# Changing a minibinder against a Skermanella DUF4325 protein

The surface that this binder covered was built mostly from loops, with the edge of a helix alongside. It offered glycines, serines and exposed backbone, interspersed with a few hydrophobic side chains and an arginine. It belonged to our target, a DUF4325 domain-containing protein from Skermanella.

Here is the target sequence: MIRIDIGKDFSQVTGGRRRDSGAHSAEAFRDDLLVPALRRGGRVVVDITGPSYSMAWLEEAFGALQDLGFTSEDLSDRLEIEAKGDYRYTAEAIRGYILRSDPVVSSTE

And here is the starting minibinder, 83 residues long: MVVEETLDDGTRIRIRVEPDATSAADVYFYVLAPGEELSEDELDDFSVPARNLSPRHLAAVRAILRRHPRARRRVRRLAPALF

Computed backbone of the complex, before any changes:
């Protein structure tokens, strides 16, 4: 099991989308912390309590994981989002990004 | 209108209101690291919704508005739930 605390292990503030916007970008979090943890094959717990988040940062950090080769079943079984208090609403949005909970098909269908 | 203050840890809190703002959706909050700037195409999407502000950053927003009466009046009219 790997535990990531975004506020302690990465940043109390969100940045922009890509690394060239700054050290706290969604791309940096995803590629430096989240994806390496997922590739180890065990459970990953991400505690999101603490920072302030833009929704676009969350979508970039969590919304493209299936494009990187993780299946929805794999993510559902292995990736847990942990949140305290009012962060539970942000956690639900993140879970929607991870599993792409929108029933509307966005590609060839 | 743009108002920005730097907290004691270097974090910059910015409040932006569109010139033609008519609702809470036209009030933007940013939480930025020292020296960080968002690109122009990120400004709207990478703002922080008020509900996503940490307690510390929400308190900072409220303190900034107390120090800036014109901004406070405008934000209170557009986003009264913040108060």
């Amino acid at each position: 099991m790997i535990r990531i605390d975004i506020g302690k292990d990465f940043s109390q503030v969100t940045g922009g989308r890509r690394r060239d916007s700054g050290a706290h970008s969604a791309e940096a979090f995803r590629d430096d912390l989240l994806v390496p943890a997922l590739r180890r094959g065990g459970r990953v717990v991400v505690d999101i309590t603490g920072p302030s988040y833009s929704m676009a940062w969350l979508e970039e950090a969590f919304g493209a994981l299936q494009d990187l080769g993780f299946t929805s079943e794999d993510l559902s079984d292995r990736l847990e989002i942990e949140a305290k208090g009012d962060y539970r609403y942000t956690a639900e949005a993140i879970r929607g990004y991870i599993l792409r909970s929108d029933p509307v098909v966005s590609s060839t269908e | 209108m743009v108002v920005e203050e730097t907290l004691d840890d270097g974090t910059r809190i910015r409040i932006r209101v569109e010139p033609d703002a008519t609702s809470a959706a036209d009030v933007y909050f940013y939480v930025l690291a020292p020296g960080e700037e968002l690109s122009e195409d990120e400004l709207d999407d990478f703002s922080v919704p008020a509900r996503n502000l940490s307690p510390r950053h929400l308190a900072a927003v409220r303190a900034i508005l107390r120090r800036h009466p014109r901004a406070r009046r405008r934000v209170r009219r557009l986003a009264p739930a913040l108060f």

Every structure and every shift in binding that follows came from a computer model judging predicted interfaces, and none was measured. Each mutant was made from the best design so far, the incumbent, and compared with it.

## D45H/F46Q

Let's begin in the binder's first helix. D45 grazed target S54 and A56, while F46 rested against target G16, R17, A56 and W57. With D45H/F46Q, computed binding went down.

Q46 hydrogen-bonded to the backbone of target G16, but packed only against that residue. Losing the aromatic ring may have been the cost, although the histidine could share the blame. We kept the starting design.

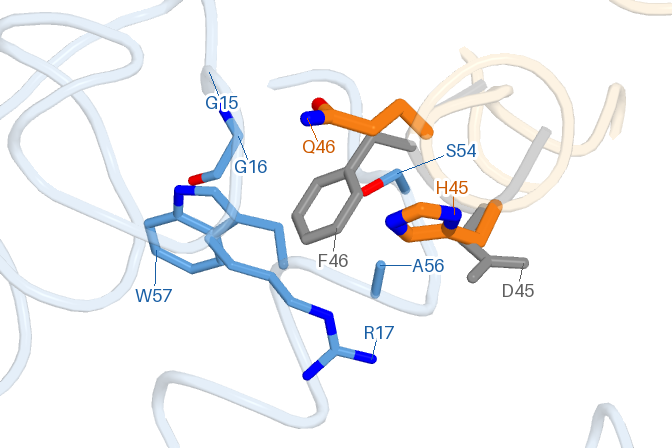
D45H/F46Q near target G16, R17, S54, A56 and W57, with old side chains in gray, new ones in orange and target residues in blue. Only one of the repeated predictions is pictured each time, with dashes for its possible hydrogen bonds; the discussion ignores those that don't recur across predictions.

## S54A

The binder's own S54, in a loop, hydrogen-bonded to target S52 through both backbone and side chain. S54A removed its hydroxyl. The change was predicted to be advantageous, and this mutant became the incumbent.

The backbone bond survived. Elsewhere, binder D45 gained a salt bridge to target R17 and a backbone hydrogen bond to target S54, while binder E42 and F46 gave up contacts with R17. The benefit may therefore have come from the interface resettling.

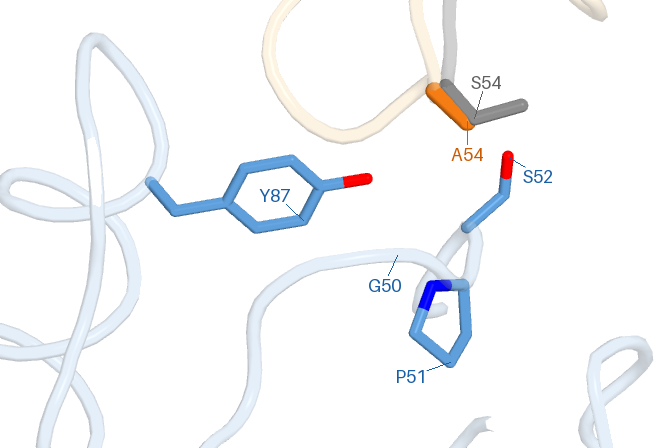
S54A beside target G50, P51, S52 and Y87.

## E36D/H57Q

Binder E36, in a loop, brushed target G15 and S21, and H57, in the second helix, hydrogen-bonded to target S52. E36D/H57Q sent computed binding sharply down.

Q57 still bonded to S52, but the binder lost hydrogen bonds from N52, A54 and R56 to target Y53, S52 and Q12, respectively. That neighboring network seems to have been disturbed, though we can't say by which change.

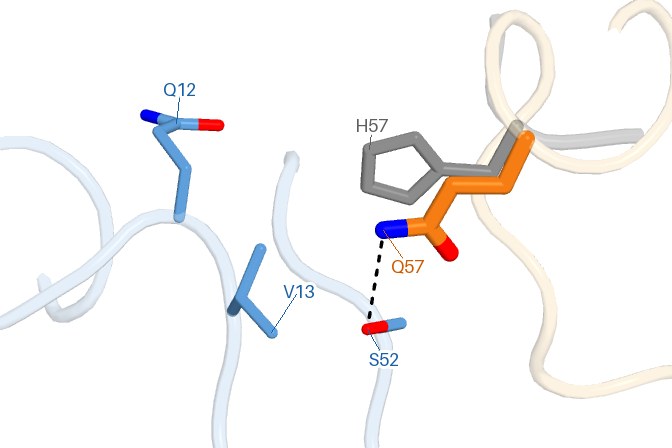
H57Q with target Q12, V13 and S52.

## E36I/S47E

This mutant made binder E36 hydrophobic and put a charge on loop residue S47, which skimmed target S54 and M55. The pair was predicted to be tolerated, with no clear gain, so the incumbent stayed.

Both new side chains made only glancing contact, which probably explains why they mattered little.

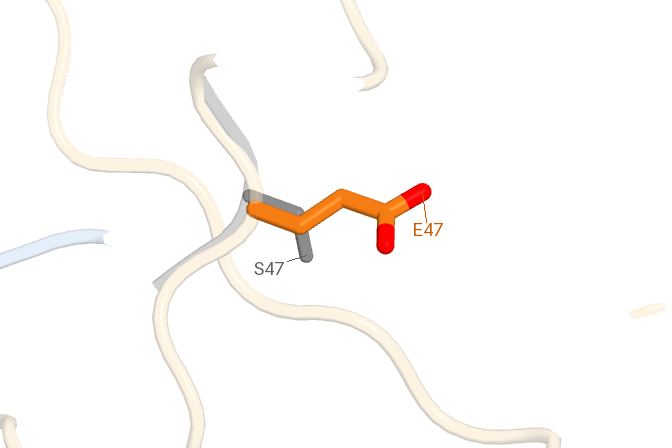
S47E, with no target residue near enough to draw.

## S23R/E36R

Now consider two arginines in binder loops. One replaced S23, which had no lasting target contact, and the other replaced E36, at the fringe of target G15 and S21. Computed binding went up, and both were carried forward with S54A.

R36 hydrogen-bonded to the backbone of target S21, while R23 found no stable partner. Arginine is long and can donate to a backbone carbonyl, so R36 is the likelier contributor, but neither change was tested alone.

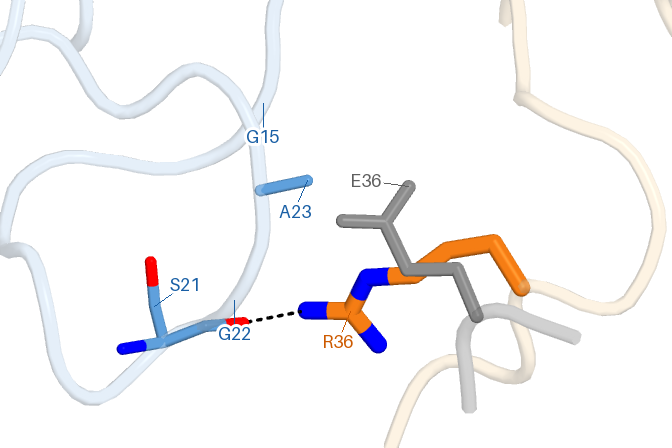
E36R alongside target G15, S21, G22 and A23.

## V48L

Binder V48 sat in a loop, nestled against target Y53 and S54. Lengthening it to leucine was predicted to be damaging.

L48 kept both partners and added target S52. The contacts don't explain the loss, but they remind us that touching more residues need not help.

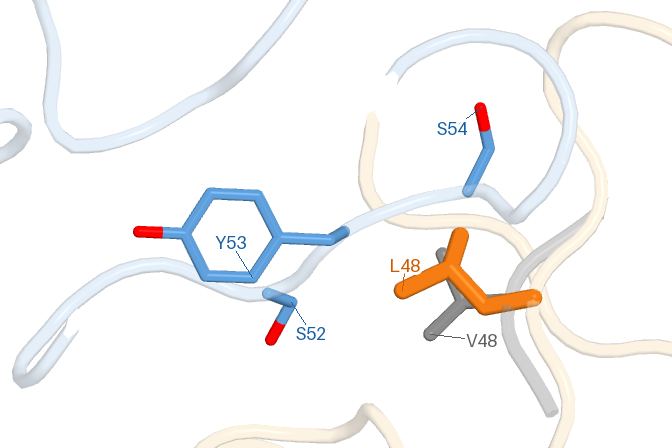
V48L against target S52, Y53 and S54.

## N52M/A54N

Binder loop residue N52 hydrogen-bonded to target T90 and to the backbone of target Y53, while binder A54 held target S52 through its backbone. After N52M/A54N, computed binding was essentially unchanged, and the incumbent remained.

M52 traded those hydrogen bonds for packing against target M55 and T90. N54 kept the S52 bond, added one to the backbone of target G50, and leaned on target Y87. The new contacts plausibly offset the lost ones.

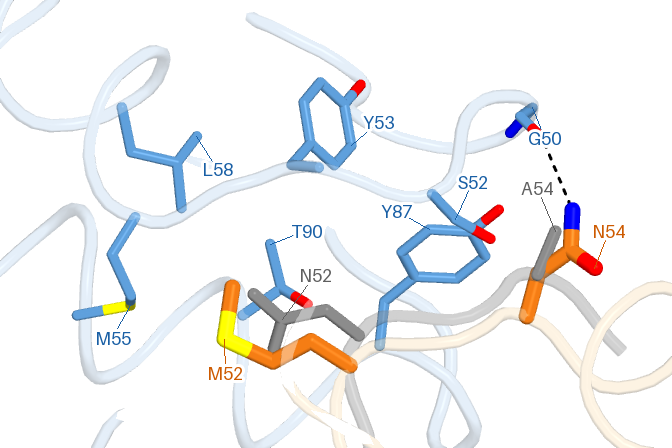
N52M/A54N among target G50, S52, Y53, M55, Y87 and T90.

## P55M

In the binder's second helix, P55 lay against the aromatic target residue Y87. P55M exchanged its rigid ring for a flexible chain. Computed binding went down steeply.

The model could not place this mutant reliably, so we have no new contacts to read. Proline restricts the backbone, and it may have held the start of this helix in shape.

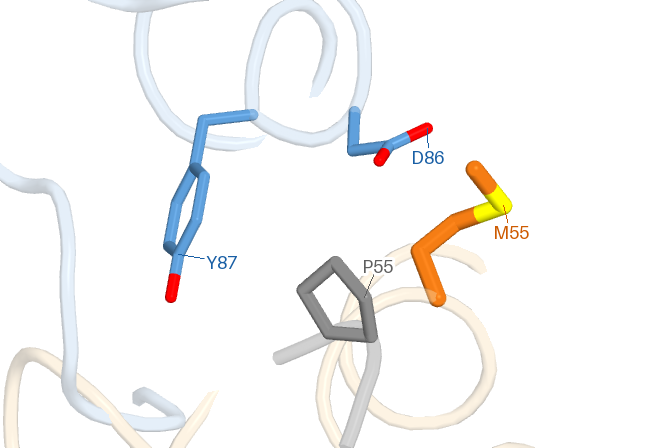
P55M, overlaid on the incumbent's pose, near target D86 and Y87.

## E42H/R56E

Binder E42, in the first helix, only brushed target S21. Binder R56, in the second, hydrogen-bonded to target Q12 and the backbone of target G50. Together, E42H and R56E were predicted to be damaging.

H42 settled against S21, but E56 made neither of the arginine's bonds. Glutamate is shorter and cannot donate hydrogen bonds as arginine does, making it the likelier culprit in this pair.

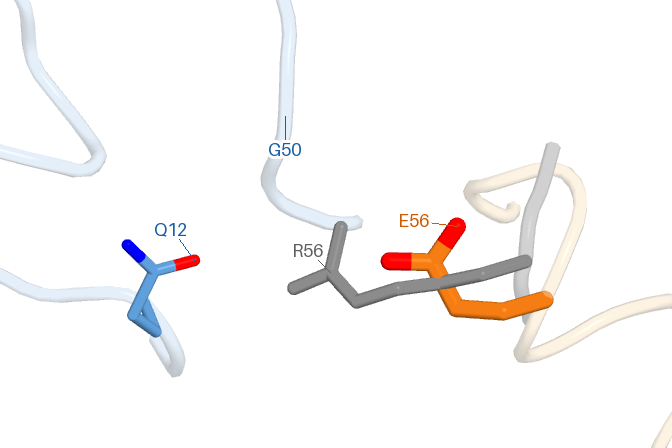
R56E with target Q12 and G50.

## V48I

We returned to the binder valine that lay on target Y53 and S54, this time with isoleucine. Computed binding held about level, and valine stayed.

I48 touched target S52, Y53 and S54, just as leucine had. Perhaps its shape fitted more easily, but the contacts don't distinguish the two.

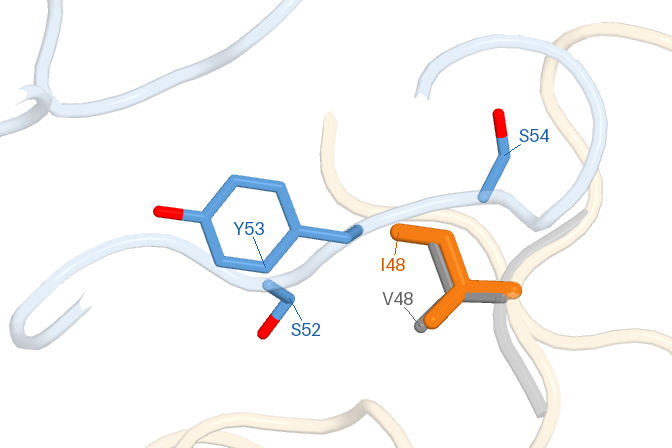
V48I against target S52, Y53 and S54.

## A33L/V48P

Here that same valine became proline, while binder loop residue A33, which grazed target V13, became leucine. The combination was predicted to be tolerated, but did not displace the incumbent.

L33 packed against V13, and P48 covered target S52, Y53 and S54. Valine, isoleucine and proline all carry bulk close to the backbone, which may suit position 48 better than leucine's more distant branch.

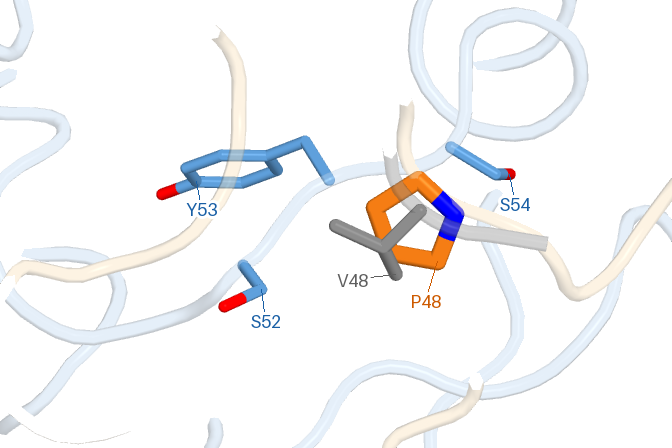
V48P beside target S52, Y53 and S54.

## L32N/N52A

Binder L32, on the third strand, lightly touched target V13, and binder N52 bonded to target Y53 and T90. With L32N/N52A, computed binding went down.

N32 made closer contact with V13, while A52 kept only the bond between its backbone and that of Y53. Unlike methionine, alanine offered no packing in exchange for the lost bonds. That could explain the result, as could the loss of a hydrophobic strand residue.

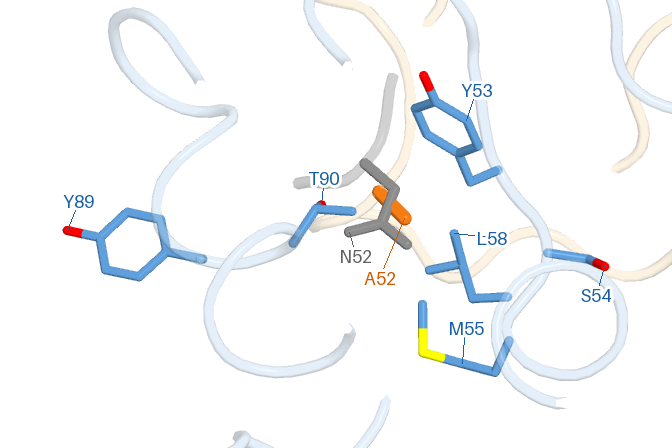
N52A near target Y53, M55, Y89 and T90.

## T11I/E42D

Both of these binder positions were peripheral: T11, on the second strand, skimmed target V13, and E42 skimmed target S21. T11I/E42D left computed binding about where it was, and we kept the incumbent.

I11 rested on V13, and D42 had no persistent contact. Apparently neither contact counted for much.

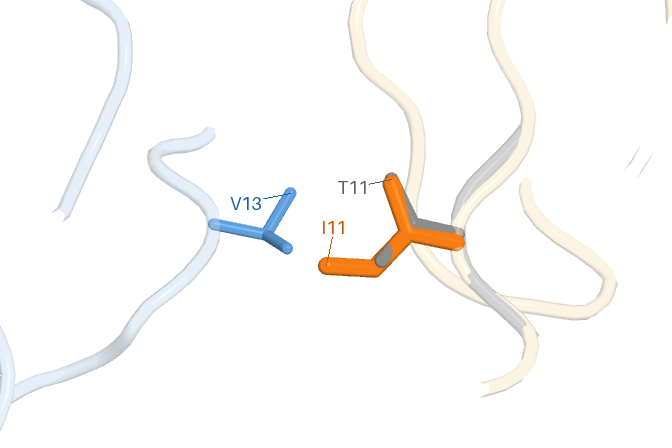
T11I next to target V13.

## F46Y

In the incumbent, binder F46 lay across target G15 and G16. F46Y added a single hydroxyl, and it was predicted to be severely damaging.

Y46 kept that packing and even hydrogen-bonded to the G16 backbone, so the contacts alone don't account for the drop. Recall that glutamine made such a bond too, in a mutant that also fared worse. One possibility is that a polar group here gives up more in lost water contacts than it recovers.

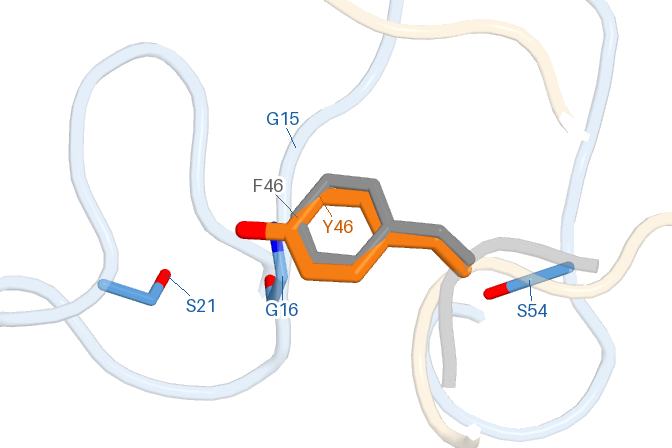
F46Y with target G15, G16, S21 and S54.

## S47D/N52E

Two acids entered one binder loop, replacing S47, at the edge of target S54 and M55, and N52, the partner of target Y53 and T90. Computed binding went down a long way.

No trustworthy bound arrangement emerged. An acid at position 47 had been tolerated earlier, so suspicion falls on the charge at position 52, though this pair can't prove it.

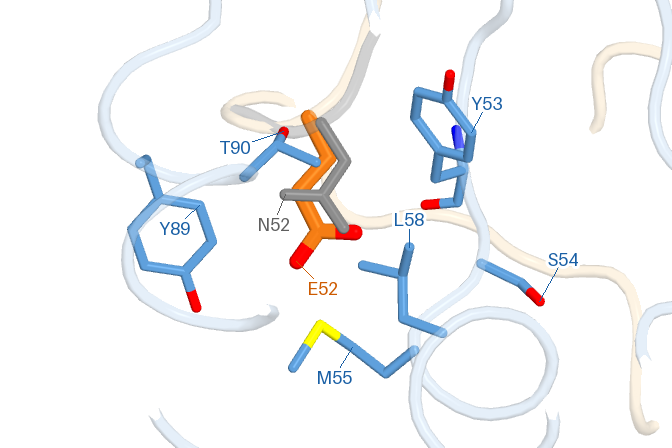
N52E, overlaid on the incumbent's pose, near target Y53, M55, Y89 and T90.

## E40F

Binder E40, in the first helix, had no consistent contact with the target. Changing it to phenylalanine was predicted to be neutral, and the incumbent stood.

F40 found no partner either, presumably leaving its ring with nothing to contribute.

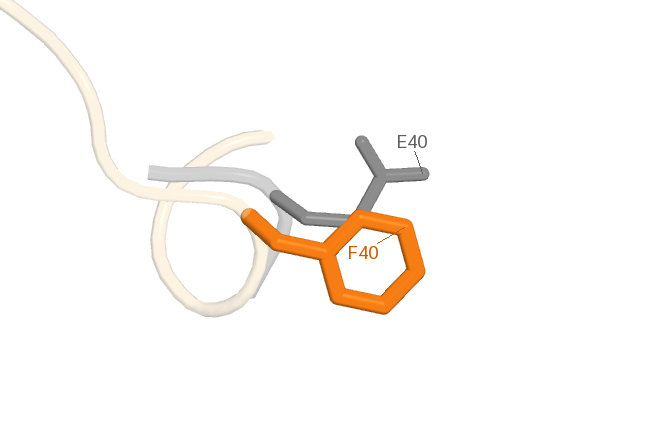
E40F, with no target residue close enough to show.

## What this target wants from a binder

The best design was S23R/E36R/S54A, with a confidently modelled interface and computed binding far above that of the start.

Here is its sequence: MVVEETLDDGTRIRIRVEPDATRAADVYFYVLAPGRELSEDELDDFSVPARNLAPRHLAAVRAILRRHPRARRRVRRLAPALF

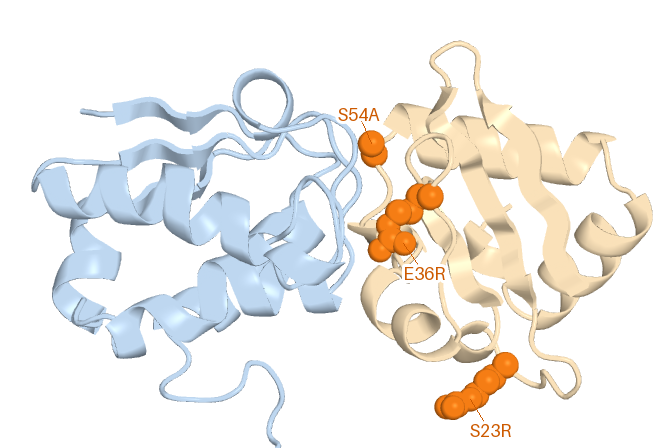
The final complex, with the target in pale blue, the binder in pale orange and the changed side chains as orange spheres.

So what should you take away? The predictions favored hydrogen bonds along the target loop from G50 to S54. On the binder, that meant asparagine at 52, arginine at 56 and histidine at 57, with alanine at 54 bonding through its backbone. Methionine at 52 was tolerated alongside asparagine at 54.

Around that network, the predictions favored binder phenylalanine at 46 over the target glycines, a compact hydrophobic residue at 48, and proline at 55 against target Y87. Binder D45 paired with target R17, and binder R36 reached the backbone of target S21.

The clearest changes to avoid were F46Y, P55M and, less severely, V48L. Paired changes also cautioned against acids at 52 or 56, alanine at 52, and E36D with H57Q. Extra packing against target V13 brought no predicted gain in any mutant that added it.